# Nanobody variants against a LytTR family regulator

The target is a two-component transcriptional regulator of the LytTR family, from Bacteroidota.

Target sequence: MLKCLIVDDDLMARTAMENLCKRAENLEIAASFASAEEALQFLNNDRVDLIFLDVEMPGLSGIELMDRLSSFPHIIITSARTEYAYEAFEYQVVDYLKKPITFLRFQRAMEKVLDAERRIQKYKEEAKDVYIREEGKLVRISLDDILFFENLGDYVTIRTANGKRHIIHGTMKGIDSKMKDPRFVKVHRSYIINLDKIKDIEENTLVIAETVIPISRSHKQGLLNRLNFL

Starting nanobody, numbered sequentially along the chain: QVQLVESGGGLVQPGGSLRLSCAASGFTFDILMETWVRQAPGKGPEWIATIWEDGGTQYADSTKGRFTISRDNAKNTLYLQMTSLKPEDTALYYCARMAYDESSEKYTYYRGPGTQVTVSS

Predicted structure:
């Protein structure tokens, strides 16, 4: 579900775009504004994934709005005219929709947005390192070096292959939600392990390096589903 | 001259059926969507159903499964088939259409005066 913003000075054009968004069902309309100034004020305090932006507005134009953005959501430009396409190209907008906007053309633009989102997610899944804050500094850790995470009260320890332990402030739930790499699996309320480092698995335990790690009953099937059996 | 005129309203008992019609004339614009909206006494307008230029349809939850939107392009007429009518369906029903005028480069909203539907035992 992507959050979007609609910016167009024409009430009927905003209504038409709102109807297209509601029909698509994969969008949440965060706000709809008649001016670029209102949109910029909203964006100072909130973030969206996508902006549908009319480039011909009184006052601050859609082109000028793009110049003033401090973040870079996906942008789809709308216009009654085609001559602004060259300028829009320099801003790397996802698409340019000539009015009137049909649902078919809207869907094609949304496919481009979803493709861009999938590429971002794939990049995150292919990340090789994470950064942790340890004793006031940022420390880079290779994901290949991580053996497992262990809960230690208000802290989480990270055991690495080189024998080092790193201690960070956080929760196992927080780590589980942030670790996007599929090699890391929660096997117990106190353990998130690296699948690539498992030496063997018994009924209710697994071994990584020389450490025996419990497998809770609620996590056991999820772990087994991730393994390649011969 | 552009005109939308609804018909088919009237008094019906709960559980009954009605078919509303909306005849259009004078349109030379691209029609993007056609819609039924109702307004009960003392309440704001309520969207009921939409049919798009590609024939796709959407319905409000309050009437989904009971009401069906359709059109006859040859007669330039929009329909709302209503079944299993309830007293809560009592309202002024009007059709509307969204069109785009290439010459003015503007979307334009047109609506009719409406037809009264009363559901009463």
């Amino acid at each position: 579900m992507l959050k979007c913003l609609i910016v167009d000075d024409d009430l009927m054009a905003r209504t038409a775009m709102e109807n297209l968004c509601k029909r698509a069902e994969n969008l949440e309309i965060a706000a709809s504004f008649a001016s670029a100034e209102e949109a910029l004020q909203f964006l100072n305090n909130d973030r969206v994934d996508l902006i549908f932006l009319d480039v011909e507005m009184p006052g601050l134009s859609g082109i000028e709005l793009m110049d003033r953005l401090s973040s870079f959501p996906h942008i789809i430009i709308t216009s009654a005219r085609t001559e602004y396409a060259y300028e829009a190209f320099e801003y790397q907008v996802v698409d340019y929709l000539k009015k009137p906007i049909t649902f078919l053309r809207f869907q094609r633009a949304m496919e481009k947005v979803l493709d861009a989102e999938r590429r971002i997610q794939k990049y995150k899944e292919e990340a090789k390192d994470v950064y942790i804050r340890e004793e006031g500094k940022l420390v880079r850790i290779s994901l290949d070096d991580i053996l497992f995470f262990e809960n230690l009260g208000d802290y989480v320890t990270i055991r690495t292959a080189n024998g080092k332990r790193h201690i960070i402030h956080g929760t196992m739930k927080g780590i589980d939600s942030k670790m996007k790499d599929p090699r890391f699996v929660k096997v117990h309320r106190s353990y998130i392990i690296n699948l690539d480092k498992i030496k063997d698995i018994e009924e209710n335990t697994l071994v990584i390096a020389e450490t025996v790690i419990p497998i809770s009953r609620s996590h056991k099937q999820g772990l087994l589903n991730r393994l390649n059996f011969l | 001259q552009v005109q939308l005129v609804e018909s088919g309203g009237g008094l019906v008992q709960p559980g009954g059926s009605l078919r509303l019609s909306c005849a259009a004339s004078g349109f030379t614009f691209d029609i993007l969507m056609e819609t039924w909206v109702r307004q009960a006494p003392g309440k704001g307008p309520e969207w009921i159903a939409t049919i798009w230029e590609d024939g796709g349809t959407q319905y409000a939850d309050s009437t989904k499964g009971r009401f069906t939107i359709s059109r006859d392009n040859a007669k330039n007429t929009l329909y709302l088939q209503m079944t299993s009518l309830k007293p809560e369906d009592t309202a002024l029903y009007y059709c509307a259409r969204m069109a785009y005028d290439e010459s003015s480069e503007k979307y334009t909203y047109y609506r009719g005066p409406g037809t009264q539907v009363t559901v009463s035992s």

Every structure and outcome described here is a model's prediction, and none is an experimental measurement.

## Candidate 1: Position 53

We examine binding with threonine in place of Glu53, in the binder's CDR2, and the prediction is a loss relative to the starting design. Neither version is placed reliably on the target, so contacts cannot explain the difference. The start remains our working design.

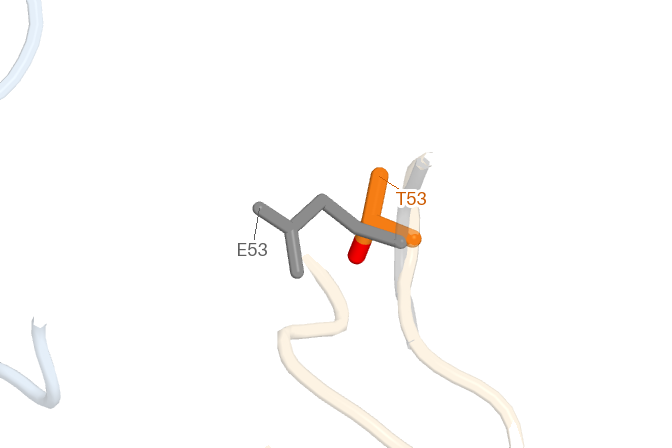
Threonine (orange) in place of Glu53 (gray), with the old binder overlaid on the new pose and no target residue (blue in close-ups) near enough to draw. The close-ups each come from a single predicted structure, whose polar contacts are dashed; the text counts only contacts that most of the models share.

## Candidate 2: Position 58

Tryptophan in place of Gln58, also in CDR2, reduces predicted affinity. A flexible amide becomes a bulky ring, but the binding geometry is uncertain before and after, leaving the cause open. Gln58 stays.

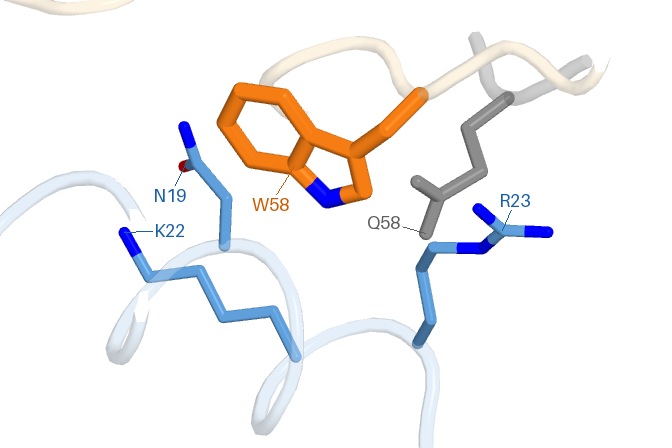
Tryptophan in place of Gln58, with target Asn19, Lys22 and Arg23.

## Candidate 3: Position 108

Here is what tyrosine in place of Thr108 does in CDR3: it raises predicted affinity greatly. The binder now takes a well-defined position, although Tyr108 itself makes no lasting contact with the target. The effect may be indirect, with the ring steadying the loop that presents its neighbors. This candidate becomes the working design.

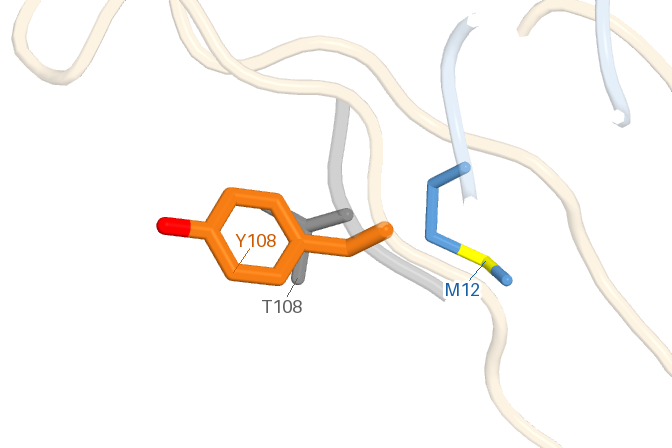
Tyrosine in place of Thr108, with target Met12.

## Candidate 4: Position 107

With valine in place of Tyr107 in CDR3, computed binding shows a large loss relative to the working design. The tyrosine lies against target Met12, Ala13, Ala16, Lys99 and Pro100 and hydrogen-bonds to the backbone of target Ile101, bridging a helix and a loop. With valine, no reliable placement remains. A short, branched side chain probably cannot fill that space, and it has no hydroxyl to offer.

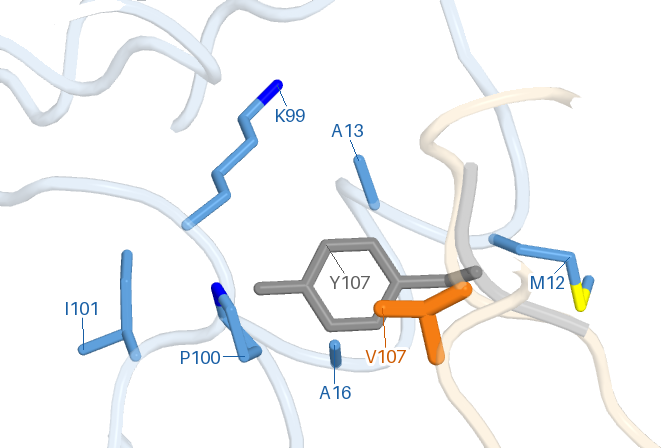
Valine in place of Tyr107, overlaid on the earlier pose, with target Met12, Ala13, Ala16, Lys99, Pro100 and Ile101.

## Candidate 5: Position 52

Tyrosine in place of Trp52 in CDR2 sharply reduces modelled affinity. The tryptophan rests on Asn19, Leu20 and Arg23 of a target helix, whereas the candidate's position is uncertain. An aromatic ring alone seems insufficient, perhaps because this surface needs the breadth of an indole.

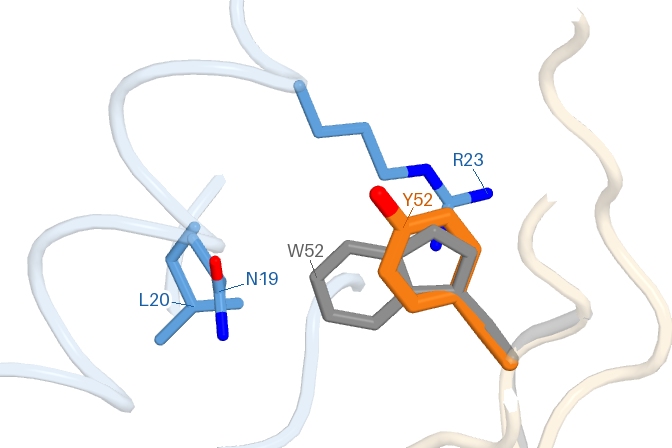
Tyrosine in place of Trp52, overlaid on the earlier pose, with target Asn19, Leu20 and Arg23.

## Candidate 6: Position 32

Consider what phenylalanine in place of Leu32 does in CDR1: it lowers expected affinity steeply. Leucine sits against target Pro100, and the candidate finds no dependable fit. Both side chains are hydrophobic, so the larger, rigid ring is likely a mismatch of shape.

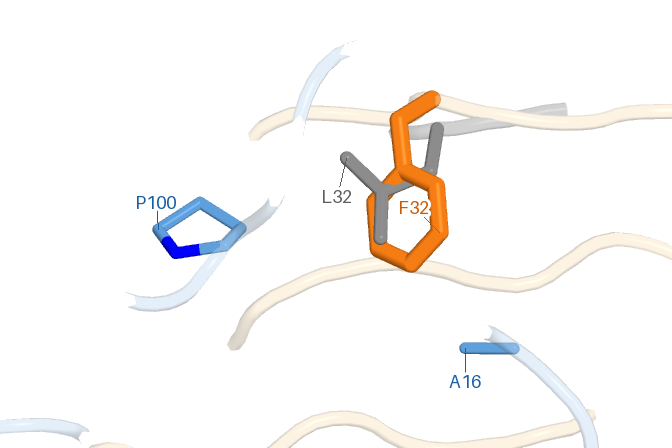
Phenylalanine in place of Leu32, overlaid on the earlier pose, with target Ala16 and Pro100.

## Candidate 7: Position 53

We examine aspartate in place of Glu53, and the result is a large loss in predicted binding. In the working design, this glutamate contacts target Thr102 and hydrogen-bonds to the backbone of target Phe103. Aspartate keeps the charge, yet the complex becomes ill-defined. Being a methylene shorter, it may fail to reach that backbone.

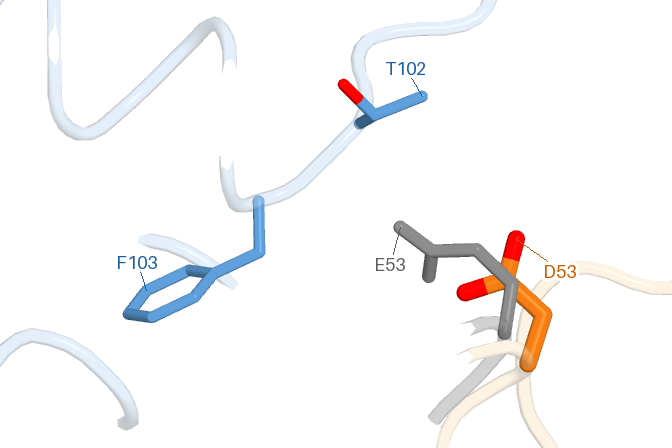
Aspartate in place of Glu53, with target Thr102 and Phe103.

## Candidate 8: Position 98

Glutamine in place of Met98 in CDR3 greatly reduces computed affinity. Methionine leans on Thr15 in the target helix, while the glutamine version cannot be placed with confidence. The side chains are similar in length, which suggests that a polar amide is costly to bury here.

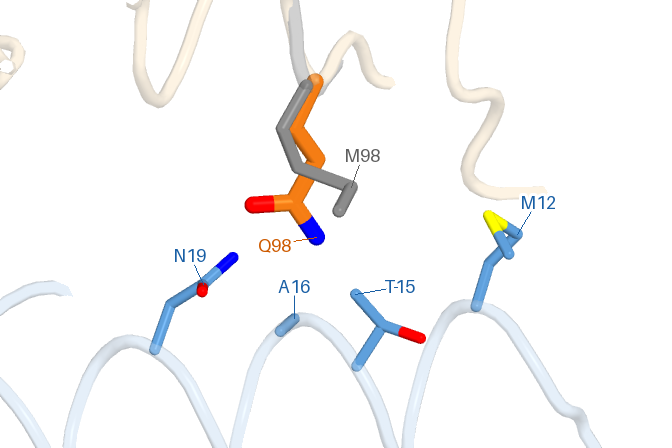
Glutamine in place of Met98, overlaid on the earlier pose, with target Met12, Thr15, Ala16 and Asn19.

## Candidate 9: Position 52

Here is what valine in place of Trp52 does: it lowers predicted affinity drastically. The indole that covers target Asn19, Leu20 and Arg23 is gone, and so is any clear binding arrangement. Together with the tyrosine result, this points to a need for a broad, flat side chain.

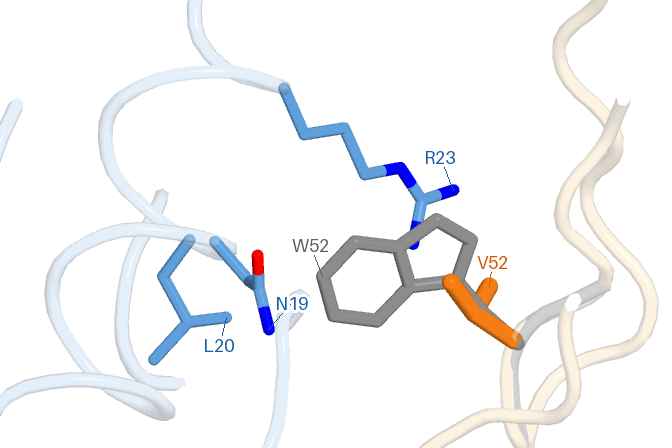
Valine in place of Trp52, overlaid on the earlier pose, with target Asn19, Leu20 and Arg23.

## Candidate 10: Position 53

For phenylalanine in place of Glu53, modelled binding falls far below that of the working design. A phenyl ring cannot reproduce glutamate's hydrogen bond to the backbone of target Phe103, and the candidate has no settled position. Extra hydrophobic surface is apparently no substitute beside target Thr102.

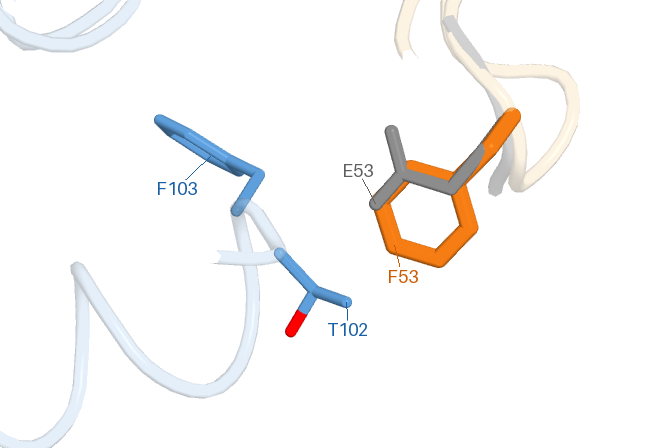
Phenylalanine in place of Glu53, overlaid on the earlier pose, with target Thr102 and Phe103.

## Candidate 11: Position 54

Glutamate in place of Asp54 in CDR2 strongly reduces predicted affinity. Aspartate forms a salt bridge with target Arg23, and with the longer acid the binder's placement becomes unreliable. Since the charge is unchanged, the pairing probably depends on exactly where the carboxylate is held.

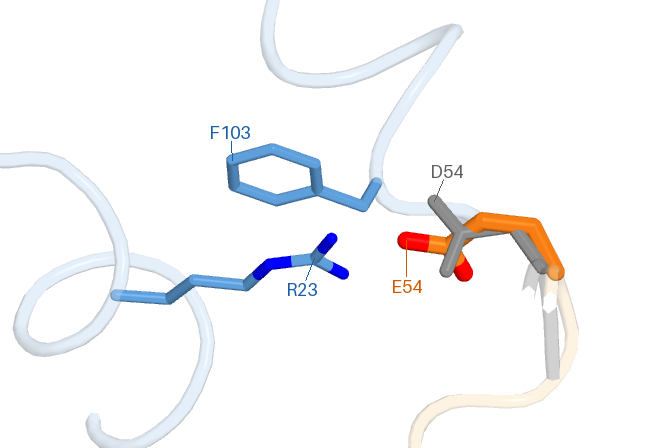
Glutamate in place of Asp54, overlaid on the earlier pose, with target Arg23 and Phe103.

## Candidate 12: Position 54

Consider what phenylalanine in place of Asp54 does: it lowers computed affinity severely. The replacement removes the charge that pairs with target Arg23, and no convincing complex emerges. Both replacements at this position are larger than aspartate, so crowding may also contribute.

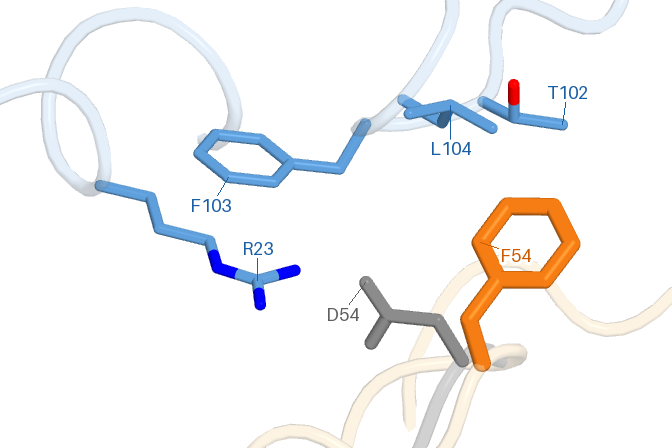
Phenylalanine in place of Asp54, overlaid on the earlier pose, with target Arg23, Thr102, Phe103 and Leu104.

## Candidate 13: Position 53

We examine isoleucine in place of Glu53, and the prediction is a heavy loss of binding. Glutamate's contacts with target Thr102 and Phe103 give way to an uncertain placement. Like threonine, aspartate and phenylalanine, isoleucine lacks the combination of reach and negative charge that this position seems to prefer. The working design is still candidate 3.

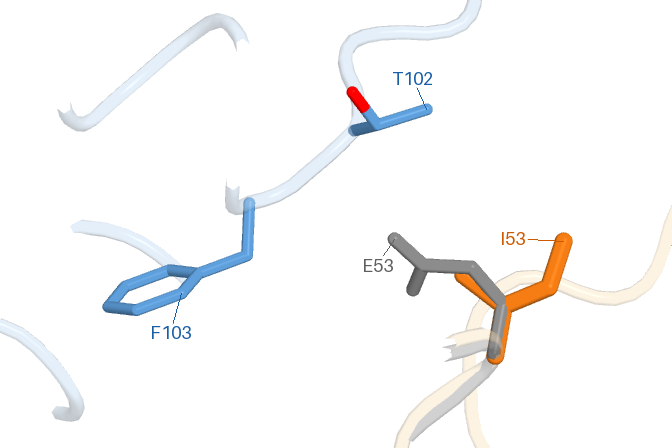
Isoleucine in place of Glu53, overlaid on the earlier pose, with target Thr102 and Phe103.

## Candidate 14: Position 102

Tyrosine in place of Glu102, in the binder's CDR3, enhances predicted affinity. The glutamate only grazes target Lys98, Lys99 and Pro100, forming no salt bridge despite the nearby lysines. Tyrosine settles against target Pro100. Aromatic faces often pair well with proline rings, which plausibly explains the gain. Tyr102 joins Tyr108 in the working design.

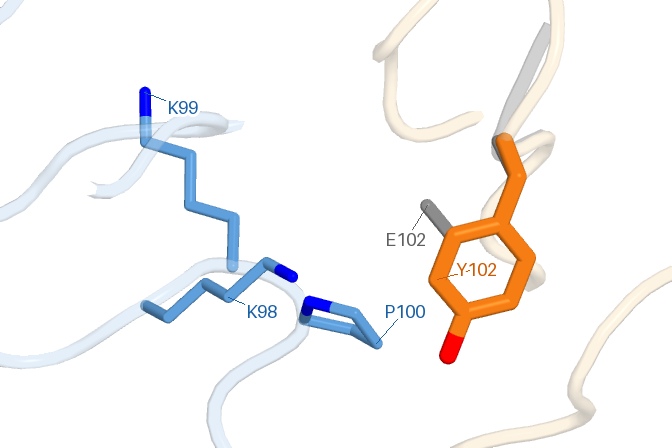
Tyrosine in place of Glu102, with target Lys98, Lys99 and Pro100.

## Candidate 15: Position 33

Here is what tyrosine in place of Met33 does in CDR1: it raises modelled affinity. Methionine already lies against target Asn19. Tyrosine keeps that contact and adds a hydrogen bond to the same residue, so it likely suits the polar asparagine better. We carry Tyr33 forward.

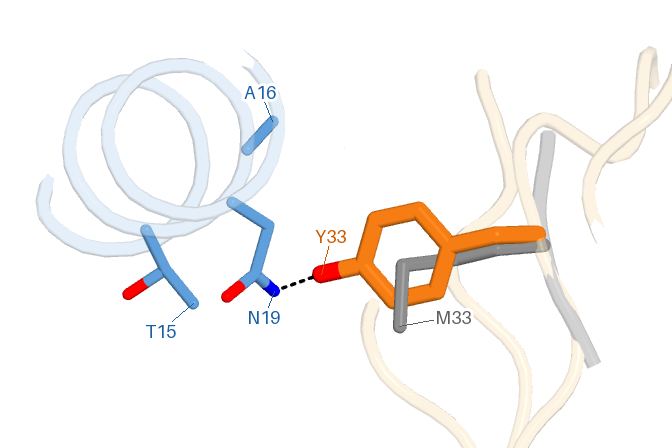
Tyrosine in place of Met33, with target Thr15, Ala16 and Asn19.

## Candidate 16: Position 53

With methionine in place of Glu53, computed binding shows a large loss relative to the working design. Glutamate by now only brushes target Thr102 and Phe103. The candidate binds in a different arrangement, with its Met53 against target Arg119. Length without charge seems inadequate, although such light original contacts do not explain so large a loss. Glu53 stays.

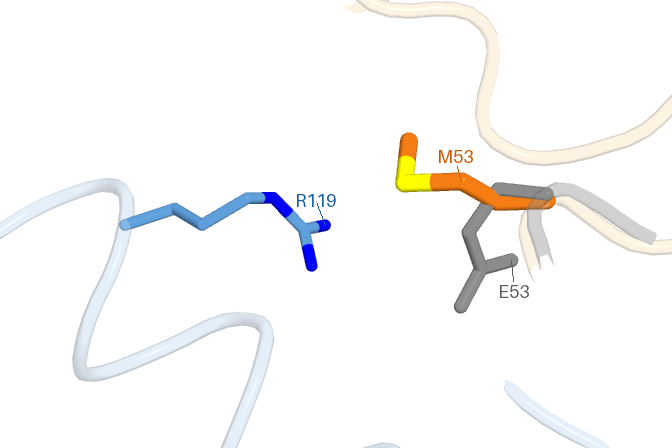
Methionine in place of Glu53, with the old binder overlaid on the new pose and target Arg119 drawn.

## The resulting design

The best of the series is candidate 15, with tyrosine in place of each of Met33, Glu102 and Thr108. Its predicted binding is far better than that of the start, and its interface is modelled with confidence.

Its sequence: QVQLVESGGGLVQPGGSLRLSCAASGFTFDILYETWVRQAPGKGPEWIATIWEDGGTQYADSTKGRFTISRDNAKNTLYLQMTSLKPEDTALYYCARMAYDYSSEKYYYYRGPGTQVTVSS

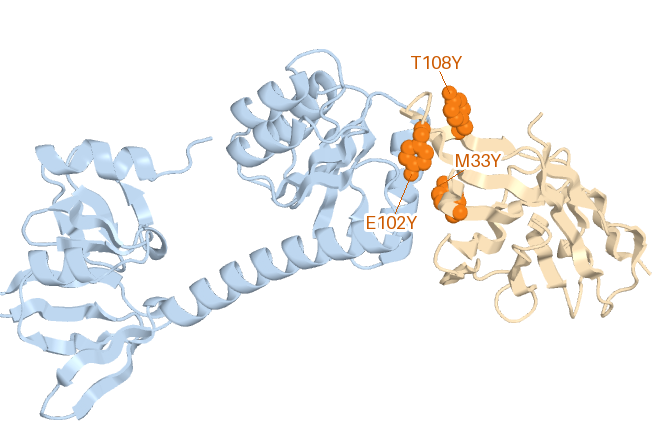
The whole final complex, with the target pale blue, the binder pale orange and the side chains that differ from the start as orange spheres.

## What this target wants from a binder

Along the target's helical surface from Met12 to Arg23, the predictions favor closely matched size and polarity. The binder's Trp52 supplies a broad ring over target Asn19, Leu20 and Arg23, and its Asp54 offers a short acid to that arginine, which binder Gln58 also touches. Binder Tyr33 combines packing with a hydrogen bond at target Asn19, while the binder's nonpolar Met98 covers target Met12 and Thr15.

At the target loop around Pro100, the predictions favor a leucine at binder position 32 and tyrosines from CDR3. Binder Tyr102 meets the proline, and binder Tyr107 spans helix and loop while bonding to the backbone of target Ile101. Other contacts go untested by replacement: binder Tyr100 with target Lys99 and Pro100, binder Tyr109 with target Met12, and binder Glu105, which rests on target Ala80 and forms a salt bridge with target Arg81.

The predictions also favor the binder's Tyr108 and Glu53, although neither has much direct contact in the best design. They disfavor smaller side chains at binder positions 52 and 107, bulkier ones at 32, 54 and 58, a polar amide at 98, and every alternative tried at 53. Even exchanging one acid for the other, at 53 or 54, carries a large predicted cost.